Scientist: The target is a PASTA domain-containing protein from Streptosporangiales.

Target sequence: MPSFKGKNLDTVSAEFERSWPAYTTSYRALTDGHLFDGESYSGTWIVCTQAEDSQAKTAEFGFLPPQVPCPPDGRVTNWAVVPNYVGKTGNEARQAALRLGFPNVSSQPLVTEGYDDGSHYERVVCTQDPPAGESMREHYGTTLSLRVADSKGSCSR

Starting minibinder: STTIYRARSPEGPYRLVVETRGGRSTATLIPADDPSAAIELTDPANPYLDEQEIRQIAKERGLRLMLIEA

Predicted complex (target, then binder):
Amino acid sequence: MPSFKGKNLDTVSAEFERSWPAYTTSYRALTDGHLFDGESYSGTWIVCTQAEDSQAKTAEFGFLPPQVPCPPDGRVTNWAVVPNYVGKTGNEARQAALRLGFPNVSSQPLVTEGYDDGSHYERVVCTQDPPAGESMREHYGTTLSLRVADSKGSCSR
Amino acid sequence: STTIYRARSPEGPYRLVVETRGGRSTATLIPADDPSAAIELTDPANPYLDEQEIRQIAKERGLRLMLIEA
Repeated sequence: MPSFKGKNLDTVSAEFERSWPAYTTSYRALTDGHLFDGESYSGTWIVCTQAEDSQAKTAEFGFLPPQVPCPPDGRVTNWAVVPNYVGKTGNEARQAALRLGFPNVSSQPLVTEGYDDGSHYERVVCTQDPPAGESMREHYGTTLSLRVADSKGSCSR
Repeated sequence: STTIYRARSPEGPYRLVVETRGGRSTATLIPADDPSAAIELTDPANPYLDEQEIRQIAKERGLRLMLIEA
């Protein structure tokens, strides 16, 4: 069985499923050492560890977000940092956050004034939780919460 | 903007493509083996899809999702 280390999880899972269909596969996110379900990680994450047992027909793949280098000694030392999304459109922030490791992005108006037509994705981000500058170590697999307004000037109200 | 999920069920593999433009989302389920059999999953009564709603749609159809593009 070849090494899949350094390849993204989407490619590995597709190739492994096609080539070794008799194997039972286990996926393990190496963020905080917990095994995440499929809602907490993405196929863009990079395989860092691979352990197979040909007698048991099992394979385990451990992976990290693409911004986090595979640690040679198993210790991650350079977690990503929560970016500043303020000033982006809600949709730009959402797309970037999904790529970073937030599986959910919630968007709410900063101030509910008048009719809400559901156009949150086109509005401007005013606030975010978690705040910019925090380590993603504490936030992978969690929800990013945004407050948005019609313009950046409206953020100050 | 577009997000793409690998979607799986006992019937086989799919892609779920979610396009969001102008504050409206469309979700299209595309069989891996027959793209012409694509099914639109968008509910006209709920045109705005966040990630939790996408997962709920998938759960109701027995689909397991993995985000592969955002």

Colleague: Every structure and outcome here comes from a model's predictions, with nothing measured in a lab.

Scientist: The first design mutates the binder from R to K at position 21, E to K at 51 and L to N at 67. What do the old residues touch?

Colleague: R21 has no steady partner. E51 forms a salt bridge with target R94, while L67 packs against target S42 and L98 and pairs backbones with G43. Together the mutations are predicted to diminish binding sharply, leaving no reliable pose. Reversing the charge beside R94 or losing hydrophobic packing could each be responsible.

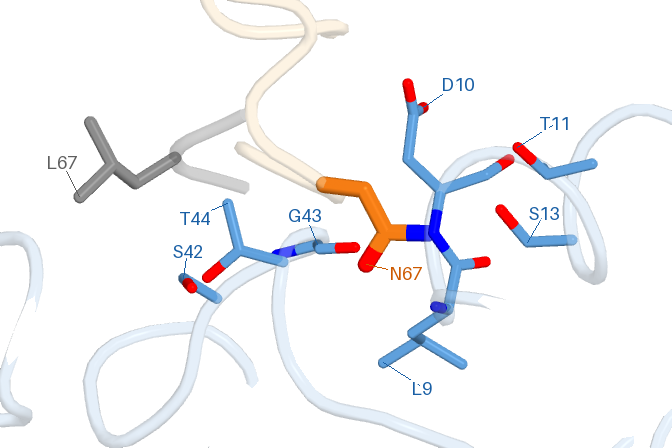
L to N at binder position 67, overlaid on the earlier pose near target S42 and G43, with the old side chain gray, the new orange and target residues blue. Here and below, any dashes link polar atoms that lie close in one sampled model; the text goes by what most predictions agree on, which may be fewer bonds.

Scientist: What about T to L at position 20?

Colleague: T20, on the binder's second strand, rests against target Y121. The swap is expected to hurt. Leucine still meets Y121, and binder T3 gains a hydrogen bond to target R94, so the contacts don't explain the loss.

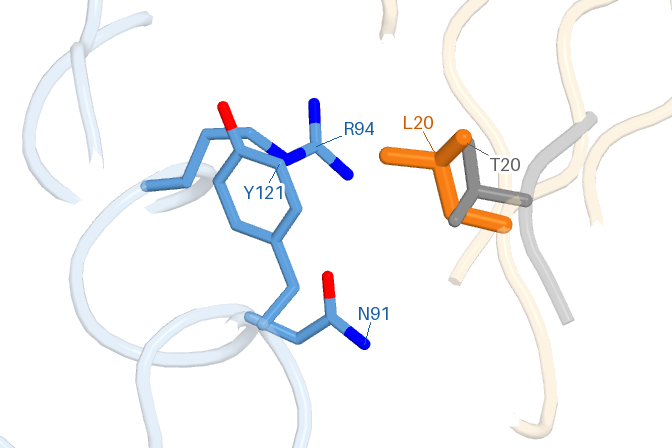
T to L at position 20, with target N91, R94 and Y121.

Scientist: And L to H at position 65?

Colleague: L65, on the fourth strand, only grazes target G38. This is a large predicted loss, and the model cannot place the binder with confidence. With so little target contact, leucine may matter mainly to the binder's own fold.

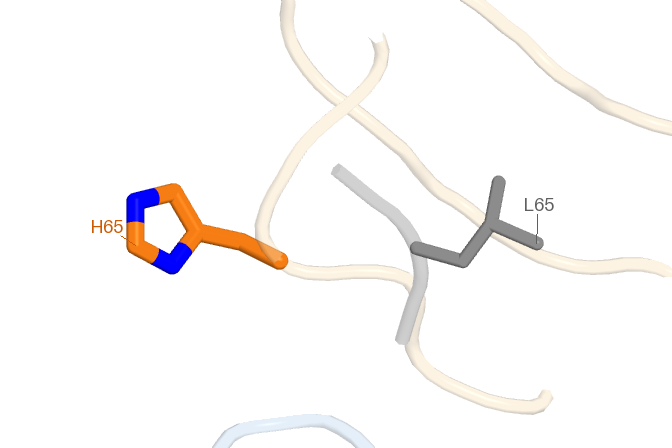
L to H at position 65, overlaid on the earlier pose.

Scientist: Suppose we combine S to L at position 1, T to L at 20 and R to V at 21.

Colleague: S1 hydrogen-bonds to target N91 and packs against Q95, T20 meets Y121, and R21 has no regular contact. The combination is predicted to diminish binding. Both new leucines touch N91, but neither side chain can hydrogen-bond to it. That may contribute, though the mutation at 20 is already unfavorable alone.

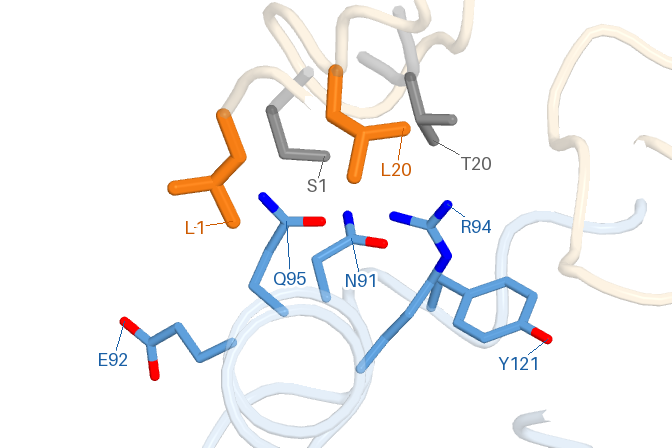
S to L at position 1 and T to L at 20, with target N91, Q95 and Y121.

Scientist: How does R to P at position 6 fare?

Colleague: R6, on the first strand, makes a salt bridge with target D10 and a hydrogen bond to S13. Proline is expected to hurt badly, and no dependable pose emerges. It removes the charge and the backbone NH, so it may disrupt both the interface and the strand.

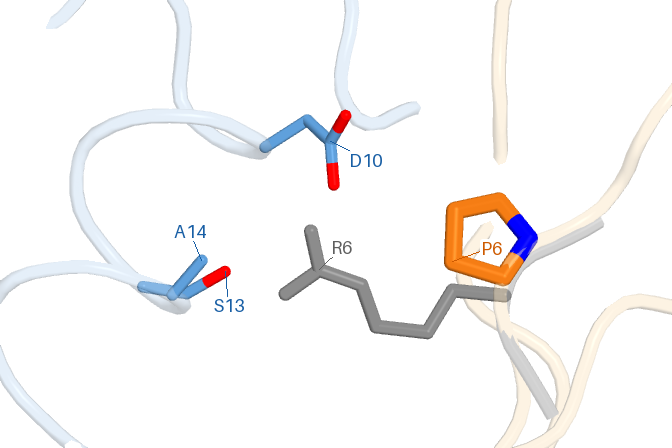
R to P at position 6, overlaid on the earlier pose near target D10 and S13.

Scientist: What if R to P at position 6 comes with R to K at 8 and R to Q at 55?

Colleague: Besides R6's contacts, R8 pairs with target E17, and R55, in the binder's helix, hydrogen-bonds to target N104 and the P103 backbone. The predicted loss is again large, with the pose uncertain. Proline alone does as much, so we learn little about the other two.

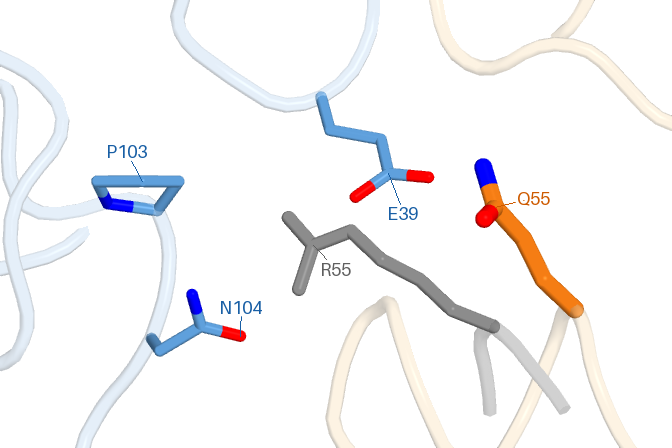
R to Q at position 55, overlaid on the earlier pose near target E39, P103 and N104.

Scientist: What does L to Y at position 65 do?

Colleague: It replaces the leucine that brushes target G38, and is predicted to diminish binding greatly. No convincing pose forms. Like histidine, tyrosine may fit poorly where the binder needs an aliphatic side chain.

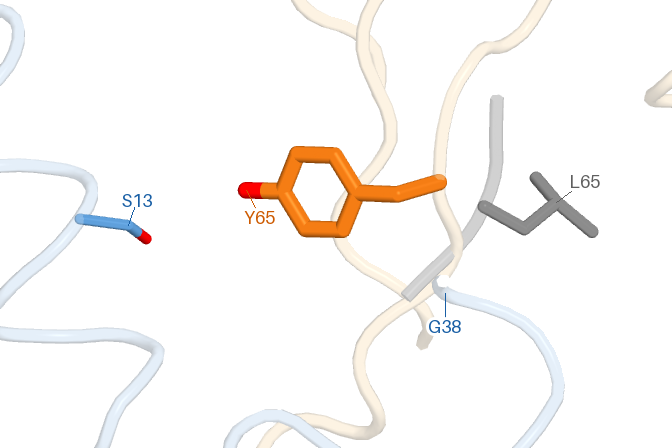
L to Y at position 65, overlaid on the earlier pose near target S13 and G38.

Scientist: Next is A to F at position 70.

Colleague: This last binder residue sits against target L98, and its backbone hydrogen-bonds to R99. Phenylalanine brings a large predicted loss and an unresolved pose. There may be too little room for a ring.

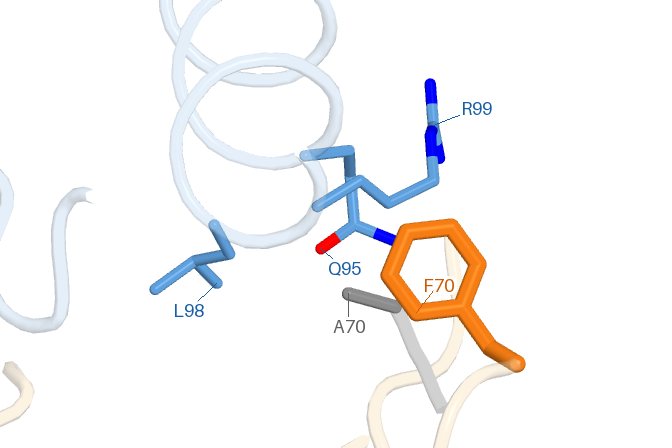
A to F at position 70, overlaid on the earlier pose near target Q95, L98 and R99.

Scientist: How about P to H at position 47, L to F at 49 and E to D at 51?

Colleague: In the loop before the helix, P47 has no steady contact and L49's backbone bonds to target Y121. E51 touches target R94, L98, N104 and the V105 backbone. This set is predicted to boost binding and becomes the best design so far. H47 reaches target G118, F49 packs on G118 and H120 while keeping its backbone bond, and D51 retains the R94 salt bridge and V105 bond. Binder T3 also bonds to R94 and Q95, and binder R55 pairs with target E39. Broader loop packing may help, but no single mutation can take the credit.

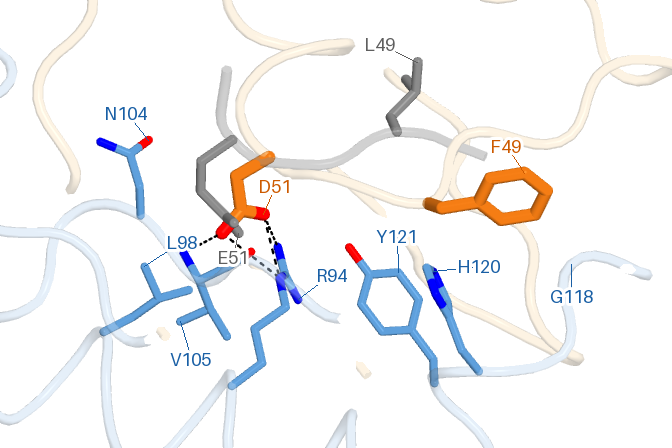
E to D at position 51 and L to F at 49, with target R94, V105, G118, H120 and Y121.

Scientist: On that new background, what about L to K at position 65?

Colleague: L65 now skims target G38 and E39. Lysine is expected to hurt severely, with no trustworthy pose despite the nearby acid. This again suggests a structural role for leucine.

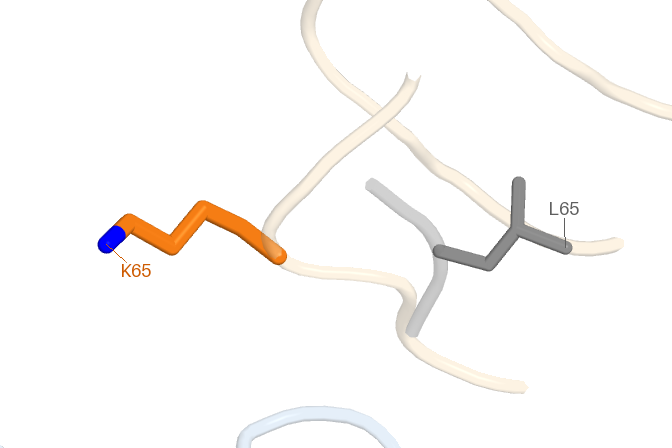
L to K at position 65, overlaid on the earlier pose.

Scientist: And S to R at position 25?

Colleague: S25, on the third strand, hardly reaches target Y121. The mutation gives a predicted gain and is carried forward in the best design so far. R25 hydrogen-bonds to target N91 and packs against R94 and Y121, while binder T20 also gains a bond to N91. Arginine's reach apparently outweighs the like charge of R94.

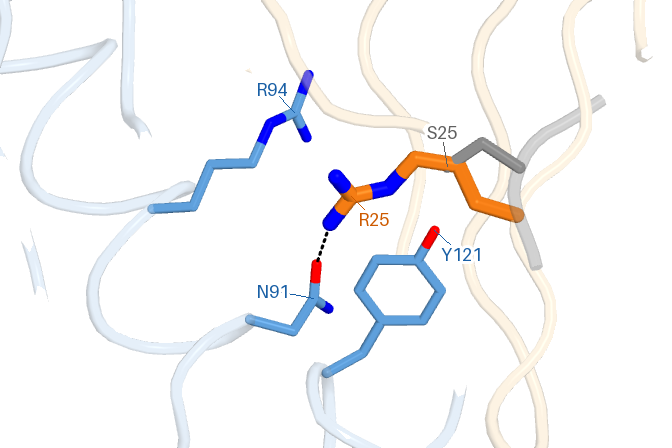
S to R at position 25, with target N91, R94 and Y121.

Scientist: Take R to S at position 25, Y to R at 48 and M to D at 66.

Colleague: R25 has those new contacts, Y48 lies against target H120, and M66 against target D10 and G43. The predicted loss is large, and the binder finds no settled placement. Beyond undoing the last gain, this removes an aromatic contact and puts an acid near D10, where it is probably repelled.

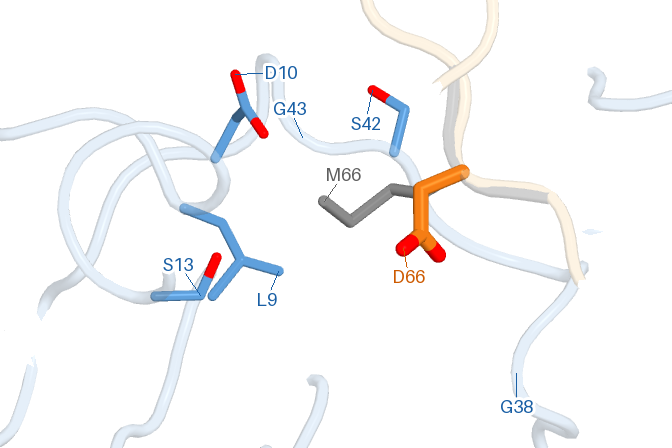
M to D at position 66, overlaid on the earlier pose near target D10, S42 and G43.

Scientist: What happens with R to Y at position 8?

Colleague: R8 forms the salt bridge with target E17. Predicted binding is about unchanged, so the best design so far keeps arginine. Tyrosine only brushes target S13 and E17, while binder R55 gains a bond to the target's E39 backbone. The salt bridge seems dispensable.

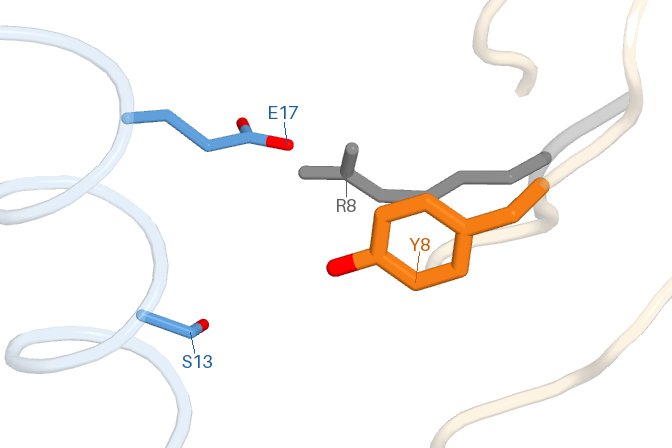
R to Y at position 8, with target S13 and E17.

Scientist: Consider R to N at position 6, Y to F at 48 and L to S at 65.

Colleague: Those residues meet target D10, H120 and, faintly, G38, respectively. Replacing them is expected to hurt greatly and leaves the pose in doubt. Losing the D10 salt bridge or the leucine could explain it, and the removal of tyrosine's hydroxyl can't be judged separately.

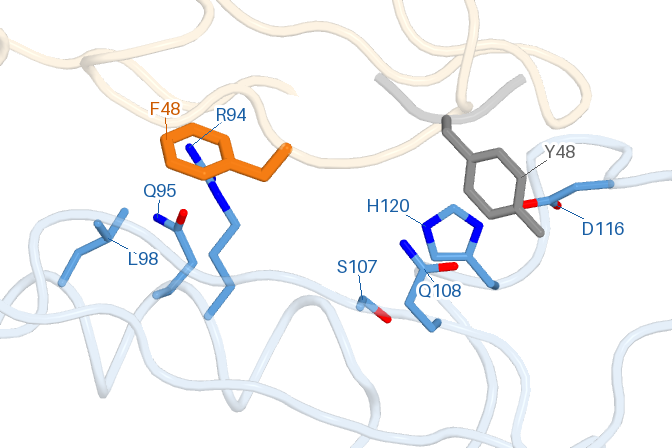
Y to F at position 48, overlaid on the earlier pose near target D116 and H120.

Scientist: What of T to R at position 20, R to L at 25 and R to P at 55?

Colleague: T20 and R25 both engage target N91 and Y121, and R55 bonds to target P103 and N104. This design is predicted to diminish binding steeply. R20 packs on N91 and Y121 without a hydrogen bond and sits near positive R94, while L25 and P55 lose steady contact. Binder Y48, F49 and D51 also lose interactions, perhaps because proline distorts the neighboring helix.

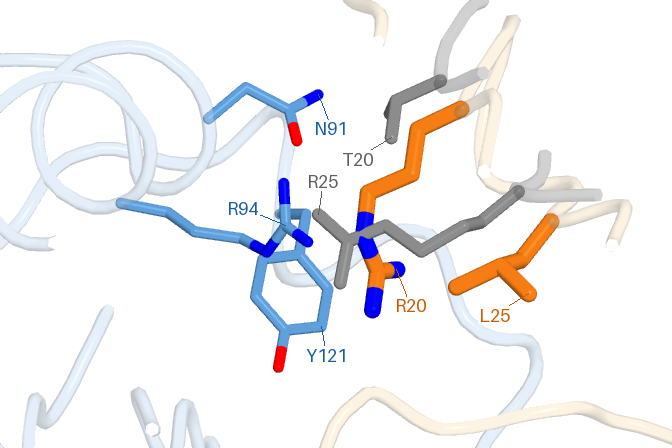
T to R at position 20 and R to L at 25, with target N91, R94 and Y121.

Scientist: And L to F at position 67?

Colleague: L67 packs between target S42 and L98 and pairs backbones with G43. The result is a large predicted loss. The pose shifts, with F67 against target S13, Y41, S42 and G43. Binder R6 trades target D10 for E17, and binder R8 loses its salt bridge. The ring probably doesn't fit leucine's space.

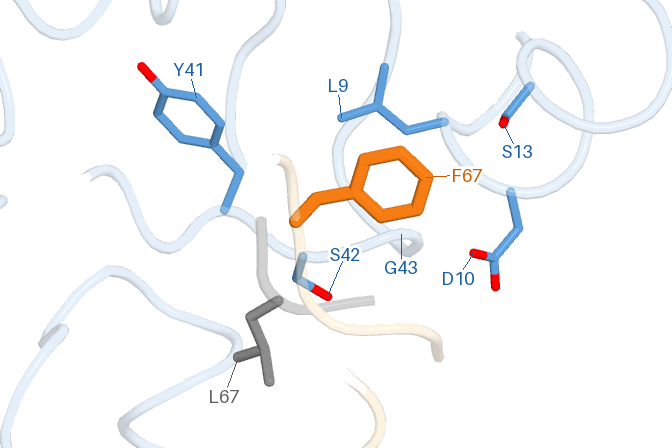
L to F at position 67, with the old binder overlaid on the new pose near target S13, Y41, S42 and G43.

Scientist: Which design comes out best overall?

Colleague: The one carrying S to R at position 25, P to H at 47, L to F at 49 and E to D at 51. It has a confidently modelled interface and a large predicted gain over the start.

Final sequence: STTIYRARSPEGPYRLVVETRGGRRTATLIPADDPSAAIELTDPANHYFDDQEIRQIAKERGLRLMLIEA

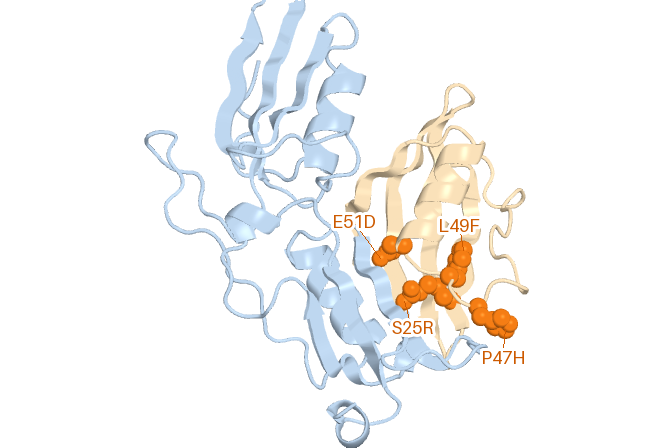
The final complex, with the target pale blue, the binder pale orange and the mutated side chains as orange spheres.

Scientist: So what does this target want from a binder?

Colleague: The predictions favor hydrogen-bonding side chains around target N91, R94 and Q95, supplied by binder S1, T3, T20 and R25. They favor an acid at 51 facing target R94, with arginines at 6 facing D10 and at 55 facing P103 and N104, although some of this evidence comes from combined mutations. Rings at binder positions 47 to 49 suit the target's D116 to Y121 stretch, at least as a set. Position 8 is more forgiving.

On the binder's fourth strand and tail, the predictions favor keeping L65, M66, L67 and a small A70, the last two against target L98. They argue against aromatic bulk at 65, 67 or 70, polar replacements at 65, leucine at 20 and proline at 6, and probably against proline at 55, a positive charge at 51 or an acid at 66.